Client: This site on lactoylglutathione lyase mixes charged side chains with aromatic ones, so a binder has to cover greasy surface while satisfying the polar groups beside it.

The target sequence is: MNIREIDHITLTVSDIARSERFYHEVFDMPILTNAPFAGVRAGKQRIYFVTPDQQPQFAPAQATTGSIALSVVAKNPMEEIVNHLKSYFIEIIDDPKTRQGTHGDVQSLLIKDPDGNLIEIANY

The starting minibinder, of 69 residues, is: SNSPELQALDARLDKLEARAAKISPLVFRMLKRMIIMPTTKELTKAADAMEKMSDAEIEQYLKDWIKSQ

Here is the predicted structure of the unmutated complex.
Amino acid sequence: MNIREIDHITLTVSDIARSERFYHEVFDMPILTNAPFAGVRAGKQRIYFVTPDQQPQFAPAQATTGSIALSVVAKNPMEEIVNHLKSYFIEIIDDPKTRQGTHGDVQSLLIKDPDGNLIEIANY
Amino acid sequence: SNSPELQALDARLDKLEARAAKISPLVFRMLKRMIIMPTTKELTKAADAMEKMSDAEIEQYLKDWIKSQ
């Protein structure tokens, strides 16, 4: 077997439209159309949103809100990322620093989404 | 989600954003924060309220909301 890439992930969220507003507004991720689930496009991947009480037939064992940590890579310089987050009063819970990313050393910071999921924003 | 109700809410929010931008950059930023964080039900209720307010009332409403977060 030869896995090439992650195709999509599904987040359990408390309010689908709120997650769409957050991810679209903060990360400039387009809202999906003609897809099997609500969600956003993250580069070549999709992020689907489902609620705890409206899970599909086949669901994760613990479909709870706020349970995911995710890292996204931005092409924007870190100064632009910080200014963007501050302009919308988004708390940076860990300030920019060098971390080990998948492709080597990266500058990244941490925030939380509306459900409390941990989001790393990385710039290589 | 592209339900007719959510599309109507989006249009109402676009109008409120344009109005907030004319008031000040700070009021615009506070409204953008309110758009991304509350539940859709809470946001709908806030939009209902703001559409009945003057510009000064909207600014104070958003300041109070930000402080309550």

How do they meet?

Consultant: All structures and outcomes here are computed predictions, not laboratory measurements. The binder's second helix lies across target F22, E25, Y88 and F89, while the following loop and third helix reach target D15 and R21. Each trial is compared with the parent sequence, meaning the best design so far.

Client: What does the mutation T40D do?

Consultant: It is strongly disfavored by the calculation. Binder T40, at the start of the third helix, hydrogen bonds to target D15 and R21, and its backbone also bonds to D15. With aspartate, the binder cannot be placed reliably. Repulsion from target D15 is a plausible cause.

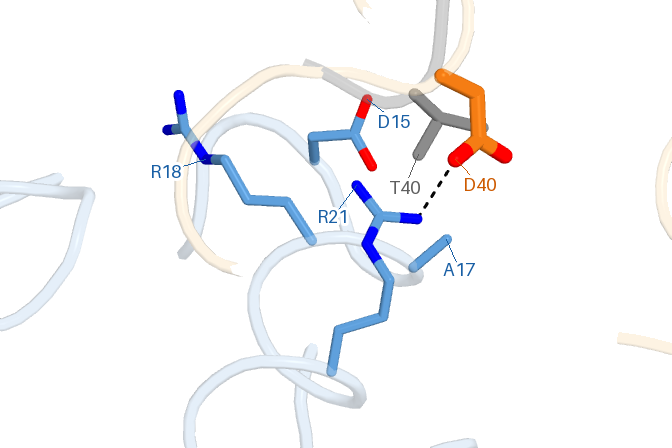
T40D is shown with the old side chain in gray, the new one in orange, and target D15, A17, R18 and R21 in blue. Each close-up shows one of several predicted models, with close polar atoms joined by dashes; the text counts only contacts that most of the models share.

Client: And A18K, in the first helix?

Consultant: Predicted binding is about the same. Neither alanine nor lysine keeps in contact with the target, and the mutation is not retained.

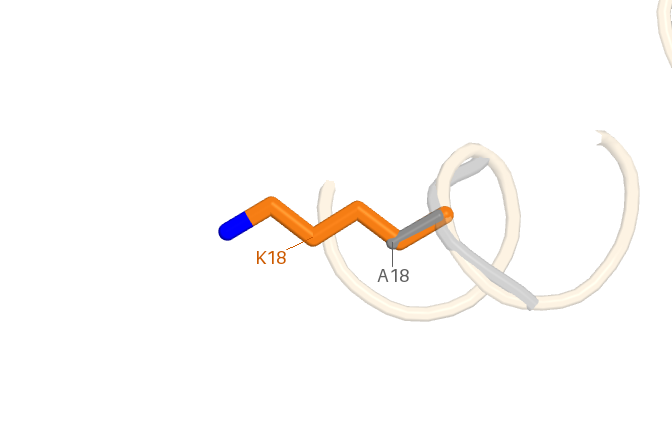
A18K is shown, with no target residue near enough to draw.

Client: How does D10Y fare?

Consultant: It gives a better predicted binder and becomes the parent sequence. The aspartate in the first helix has no lasting target contact, whereas tyrosine rests against target R21. An aromatic ring suits the flat, charged end of arginine, which may explain the gain.

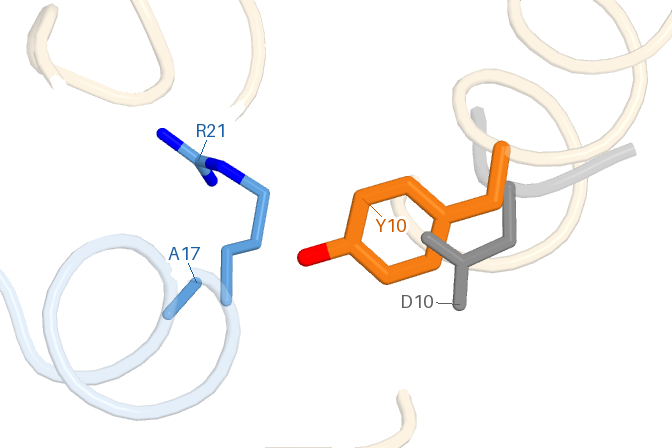
D10Y is shown with target A17 and R21.

Client: What about M37L?

Consultant: The calculation disfavors it. At the end of the binder's second helix, both residues touch target F22 and make a backbone hydrogen bond to target R18, but only methionine reaches target P114. Branched leucine seems too short to span that patch.

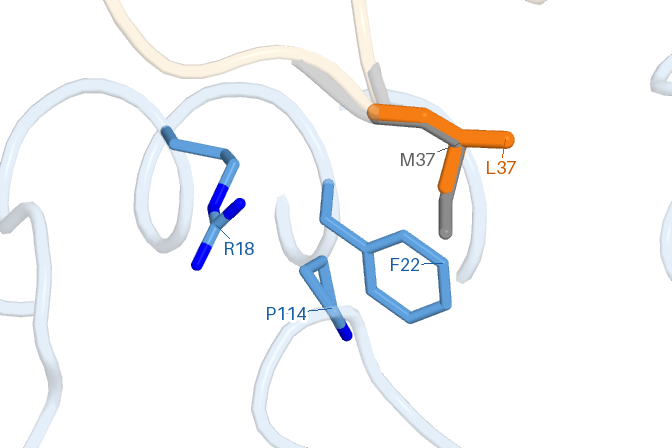
M37L is shown with target R18, F22 and P114.

Client: And the reverse exchange in the third helix, L43M?

Consultant: That is a far poorer predicted binder. Binder L43 lies against target R21, and with methionine no dependable arrangement of the complex emerges. That contact alone hardly explains so large an effect.

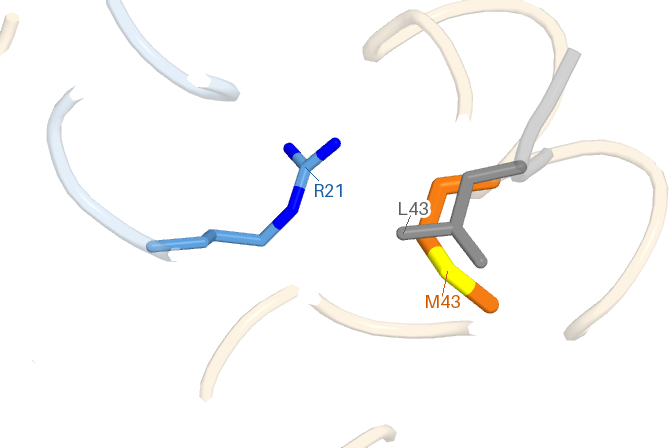
L43M is shown beside target R21.

Client: What happens with L6Y?

Consultant: It is disfavored by the calculation. Leucine in the first helix touches target A17, and tyrosine keeps that contact while adding a hydrogen bond to the A17 backbone. The contacts leave the decline unexplained, but they show that an extra hydrogen bond need not help.

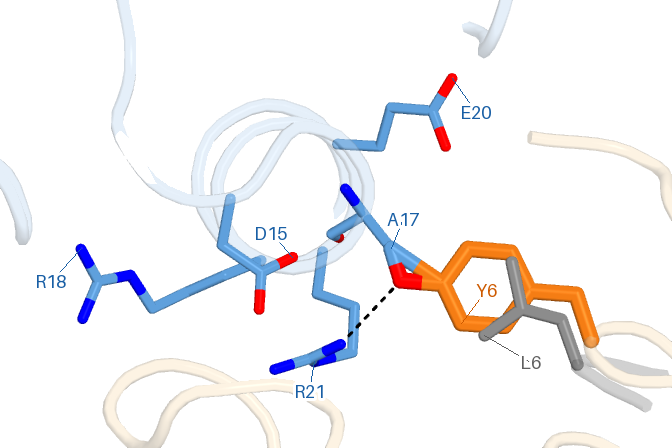
L6Y is shown with target D15, A17, R18, E20 and R21.

Client: How about I36K+T40S?

Consultant: The pair is heavily disfavored by the calculation. In the parent sequence, binder I36 nestles among target F22, E25, Y88 and I90, and binder T40 bonds to target D15 and R21. The variant has no trustworthy placement. Burying lysine's charge could be costly, as could losing threonine's methyl group, and this trial cannot separate them.

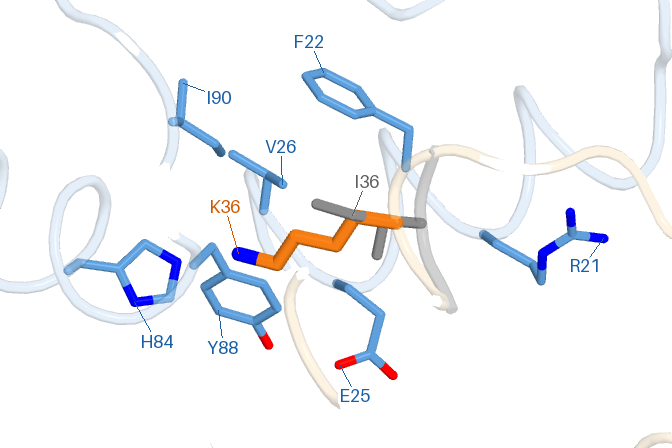
I36K is shown with the variant overlaid on the earlier design's pose, near target F22, E25, Y88 and I90.

Client: What comes of P38S+A49K?

Consultant: The calculation favors it, and both mutations enter the parent sequence. Serine in the binder's loop keeps proline's backbone hydrogen bond to target R21, and position 49 in the third helix has no stable target contact either way. Binder T39 now touches target D15. Meanwhile, binder S1 loses its bond to target E20, and binder T40 and L43 lose their bond and packing, respectively, with target R21. The loop may settle differently without proline, but neither mutation can take the credit alone.

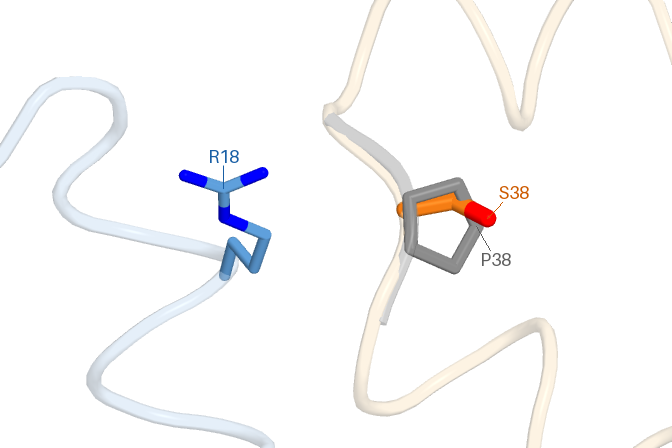
P38S is shown with target R18.

Client: And I35Y+I36E, in the second helix?

Consultant: This is a much poorer predicted binder. Tyrosine keeps the backbone bond to target R21 and adds packing against target R21 and E25, but glutamate retains only target Y88 among isoleucine's partners. Binder R33 also slips off Y88, though binder S1 gains a bond to target E20. An acid in a largely hydrophobic pocket, beside target E25, is a likely liability, although the mutations are not isolated.

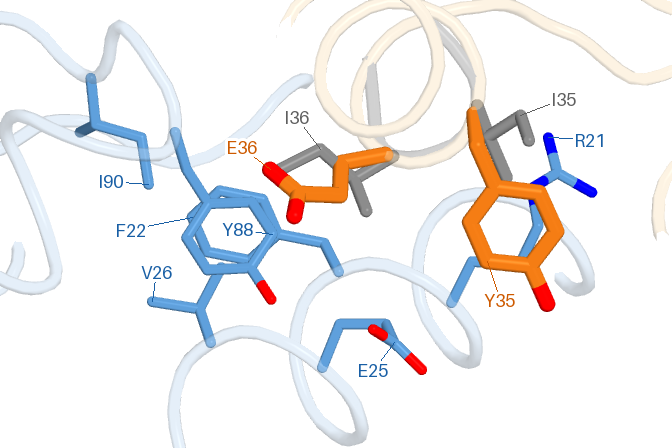
I35Y+I36E is shown with target R21, F22, E25, V26, Y88 and I90.

Client: What does A8E do?

Consultant: The calculation is essentially indifferent. Neither residue at this first-helix position engages the target steadily. Binder L43 regains contact with target R21, but the parent sequence stays as it is.

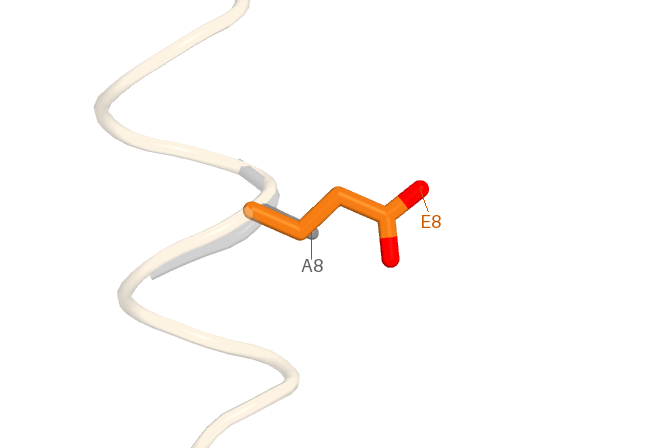
A8E is shown, with no target residue within drawing range.

Client: What about I36Y on its own?

Consultant: It makes a poorer predicted binder. Tyrosine still touches target E25 and Y88 and reaches V26, but gives up F22 and I90. New contacts from binder R29 to target S87 and Y88 do not compensate. The larger ring probably fits this pocket less well than isoleucine.

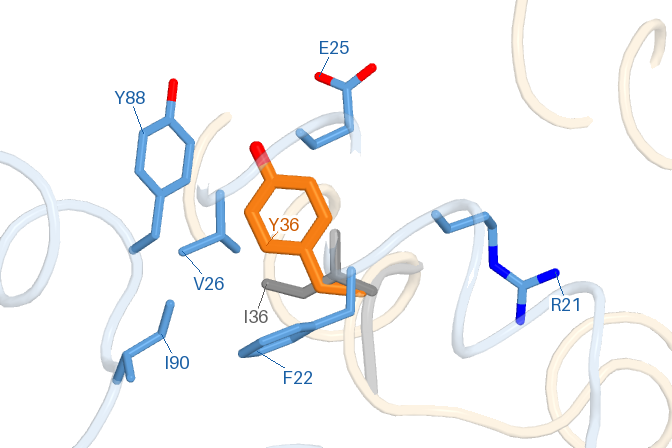
I36Y is shown with target R21, F22, E25, V26, Y88 and I90.

Client: How does I66M fare, in the fourth helix?

Consultant: It is favored by the calculation and joins the parent sequence. Both side chains lean on target F89. Elsewhere, hydrogen bonds return from the binder's S1 backbone to target E20 and from binder T40 to target R21. Flexible methionine may accommodate the ring better and let the whole binder settle.

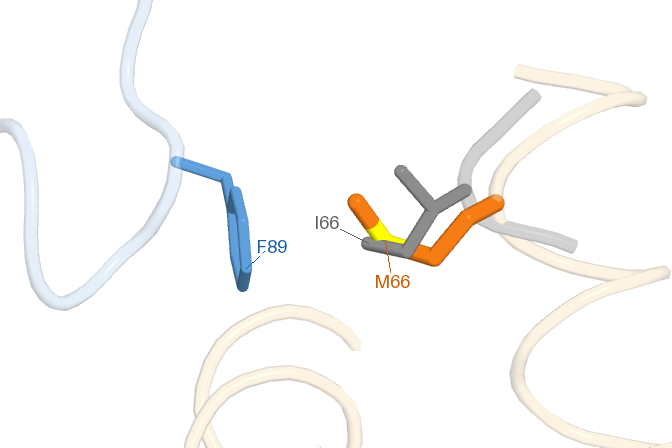
I66M is shown beside target F89.

Client: And R29N?

Consultant: Predicted binding is roughly unchanged, so arginine stays. Asparagine in the second helix preserves packing against target S87 and F89, but drops arginine's hydrogen bonds to the backbone of target K86 and S87. Binder T39 also leaves target D15. Those interactions appear dispensable here.

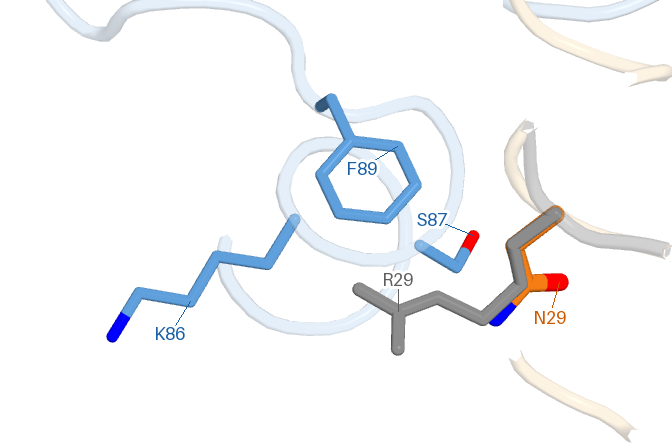
R29N is shown with target K86, S87 and F89.

Client: What is the outcome for I36F+T40N?

Consultant: The calculation strongly disfavors it. Phenylalanine keeps all of isoleucine's partners and adds target R21 and V26. Asparagine bonds to target R21 but loses threonine's bonds to target D15. Backbone bonds from binder S1 to target E20 and binder M37 to target R18 also disappear. Either the bulky ring or the altered polar group could be disturbing this network.

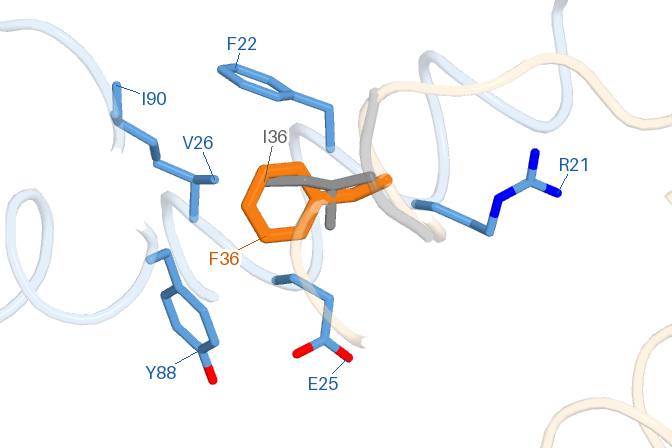
I36F is shown with target R21, F22, E25, V26, Y88 and I90.

Client: What about M66D?

Consultant: A far poorer predicted binder results. Methionine covers part of target F89, whereas aspartate holds no persistent target contact, and binder T40 loses its bond to target R21. A short, charged side chain is presumably a poor partner for the phenyl ring that both isoleucine and methionine reach.

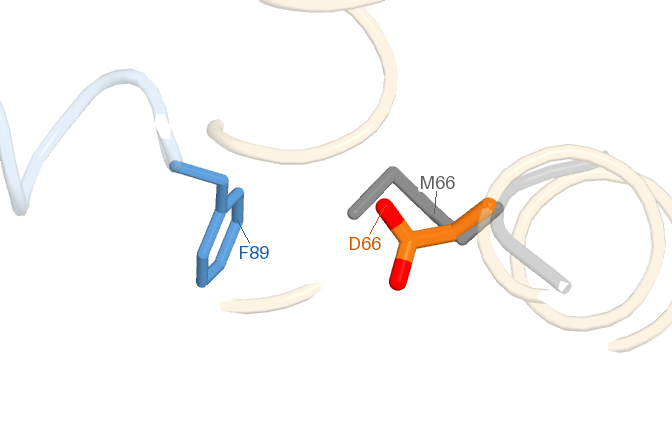
M66D is shown with target F89.

Client: And K32T+I36W?

Consultant: That combination is disfavored by the calculation. In the second helix, threonine still touches target Y88 but cannot replace lysine's salt bridge to target E25. Tryptophan keeps target E25, Y88 and I90 while trading F22 for V26. Binder R29 gains contact with target Y88, and binder T40 loses its bond to target R21. The missing charge pair, the added bulk or both may be responsible.

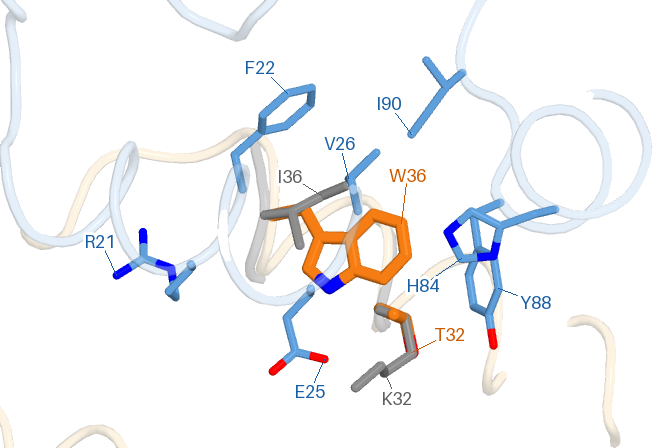
K32T+I36W is shown with target residues including F22, E25, V26, Y88 and I90.

Client: How does R29I+R33T turn out?

Consultant: It is a poorer predicted binder. Isoleucine keeps only target F89, losing the links to K86 and S87. Threonine still lies against target Y88 and F89, but its hydrogen bond goes to the backbone of Y88 instead of F89. Binder M30 leaves target F89, binder K32 loses its salt bridge to target E25, and binder T40 loses its bond to target R21. The shorter side chains may shift the second helix, though their separate effects are unknown.

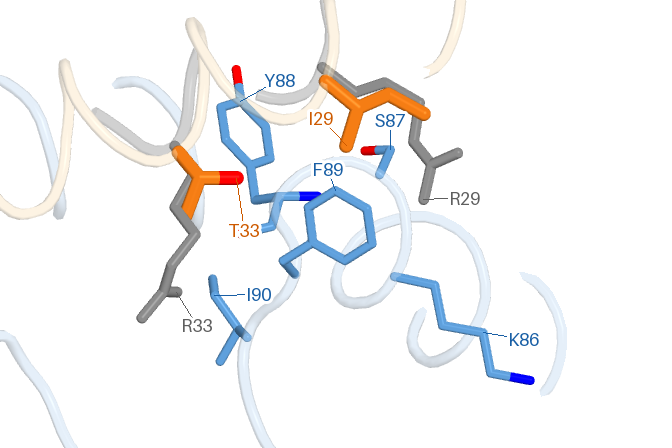
R29I+R33T is shown with target K86, S87, Y88, F89 and I90.

Client: Which design is best overall?

Consultant: The one carrying D10Y+P38S+A49K+I66M. It is a far better predicted binder than the starting design, and its interface is modelled with confidence.

Its sequence is: SNSPELQALYARLDKLEARAAKISPLVFRMLKRMIIMSTTKELTKAADKMEKMSDAEIEQYLKDWMKSQ

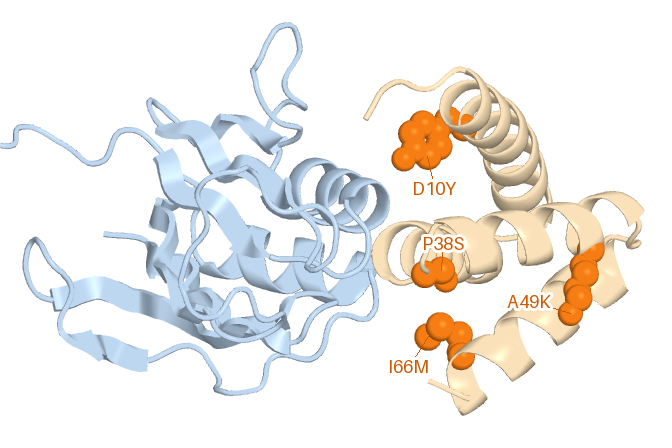
The whole final complex is shown with the target in pale blue, the binder in pale orange, and the side chains of D10Y+P38S+A49K+I66M as orange spheres.

Client: So what does this target want from a binder?

Consultant: The predictions favor a hydrophobic center of the right shape: compact isoleucine at binder position 36 among target F22, Y88 and I90, and methionine at 37 reaching target F22 and P114. Target F89 is covered by binder L26, R29, M30, R33 and M66, with methionine preferred to isoleucine at 66 and aspartate strongly disfavored.

Around that center, they favor binder Y10, which in the final design both packs against and hydrogen bonds to target R21, along with binder T40 bonding to target D15 and R21, and leucines at binder positions 6 and 43. Binder S38 and K49 are supported only as a pair. Binder K32, paired with target E25, and binder R33 seem worth keeping, though neither is changed alone, while binder position 29 tolerates asparagine.

They argue against aspartate at binder position 40 and tyrosine at 36. Charged residues or other aromatics at 36, and serine or asparagine at 40, are also suspect, though seen only in combinations. Extra contacts alone do not make a better predicted binder at this site.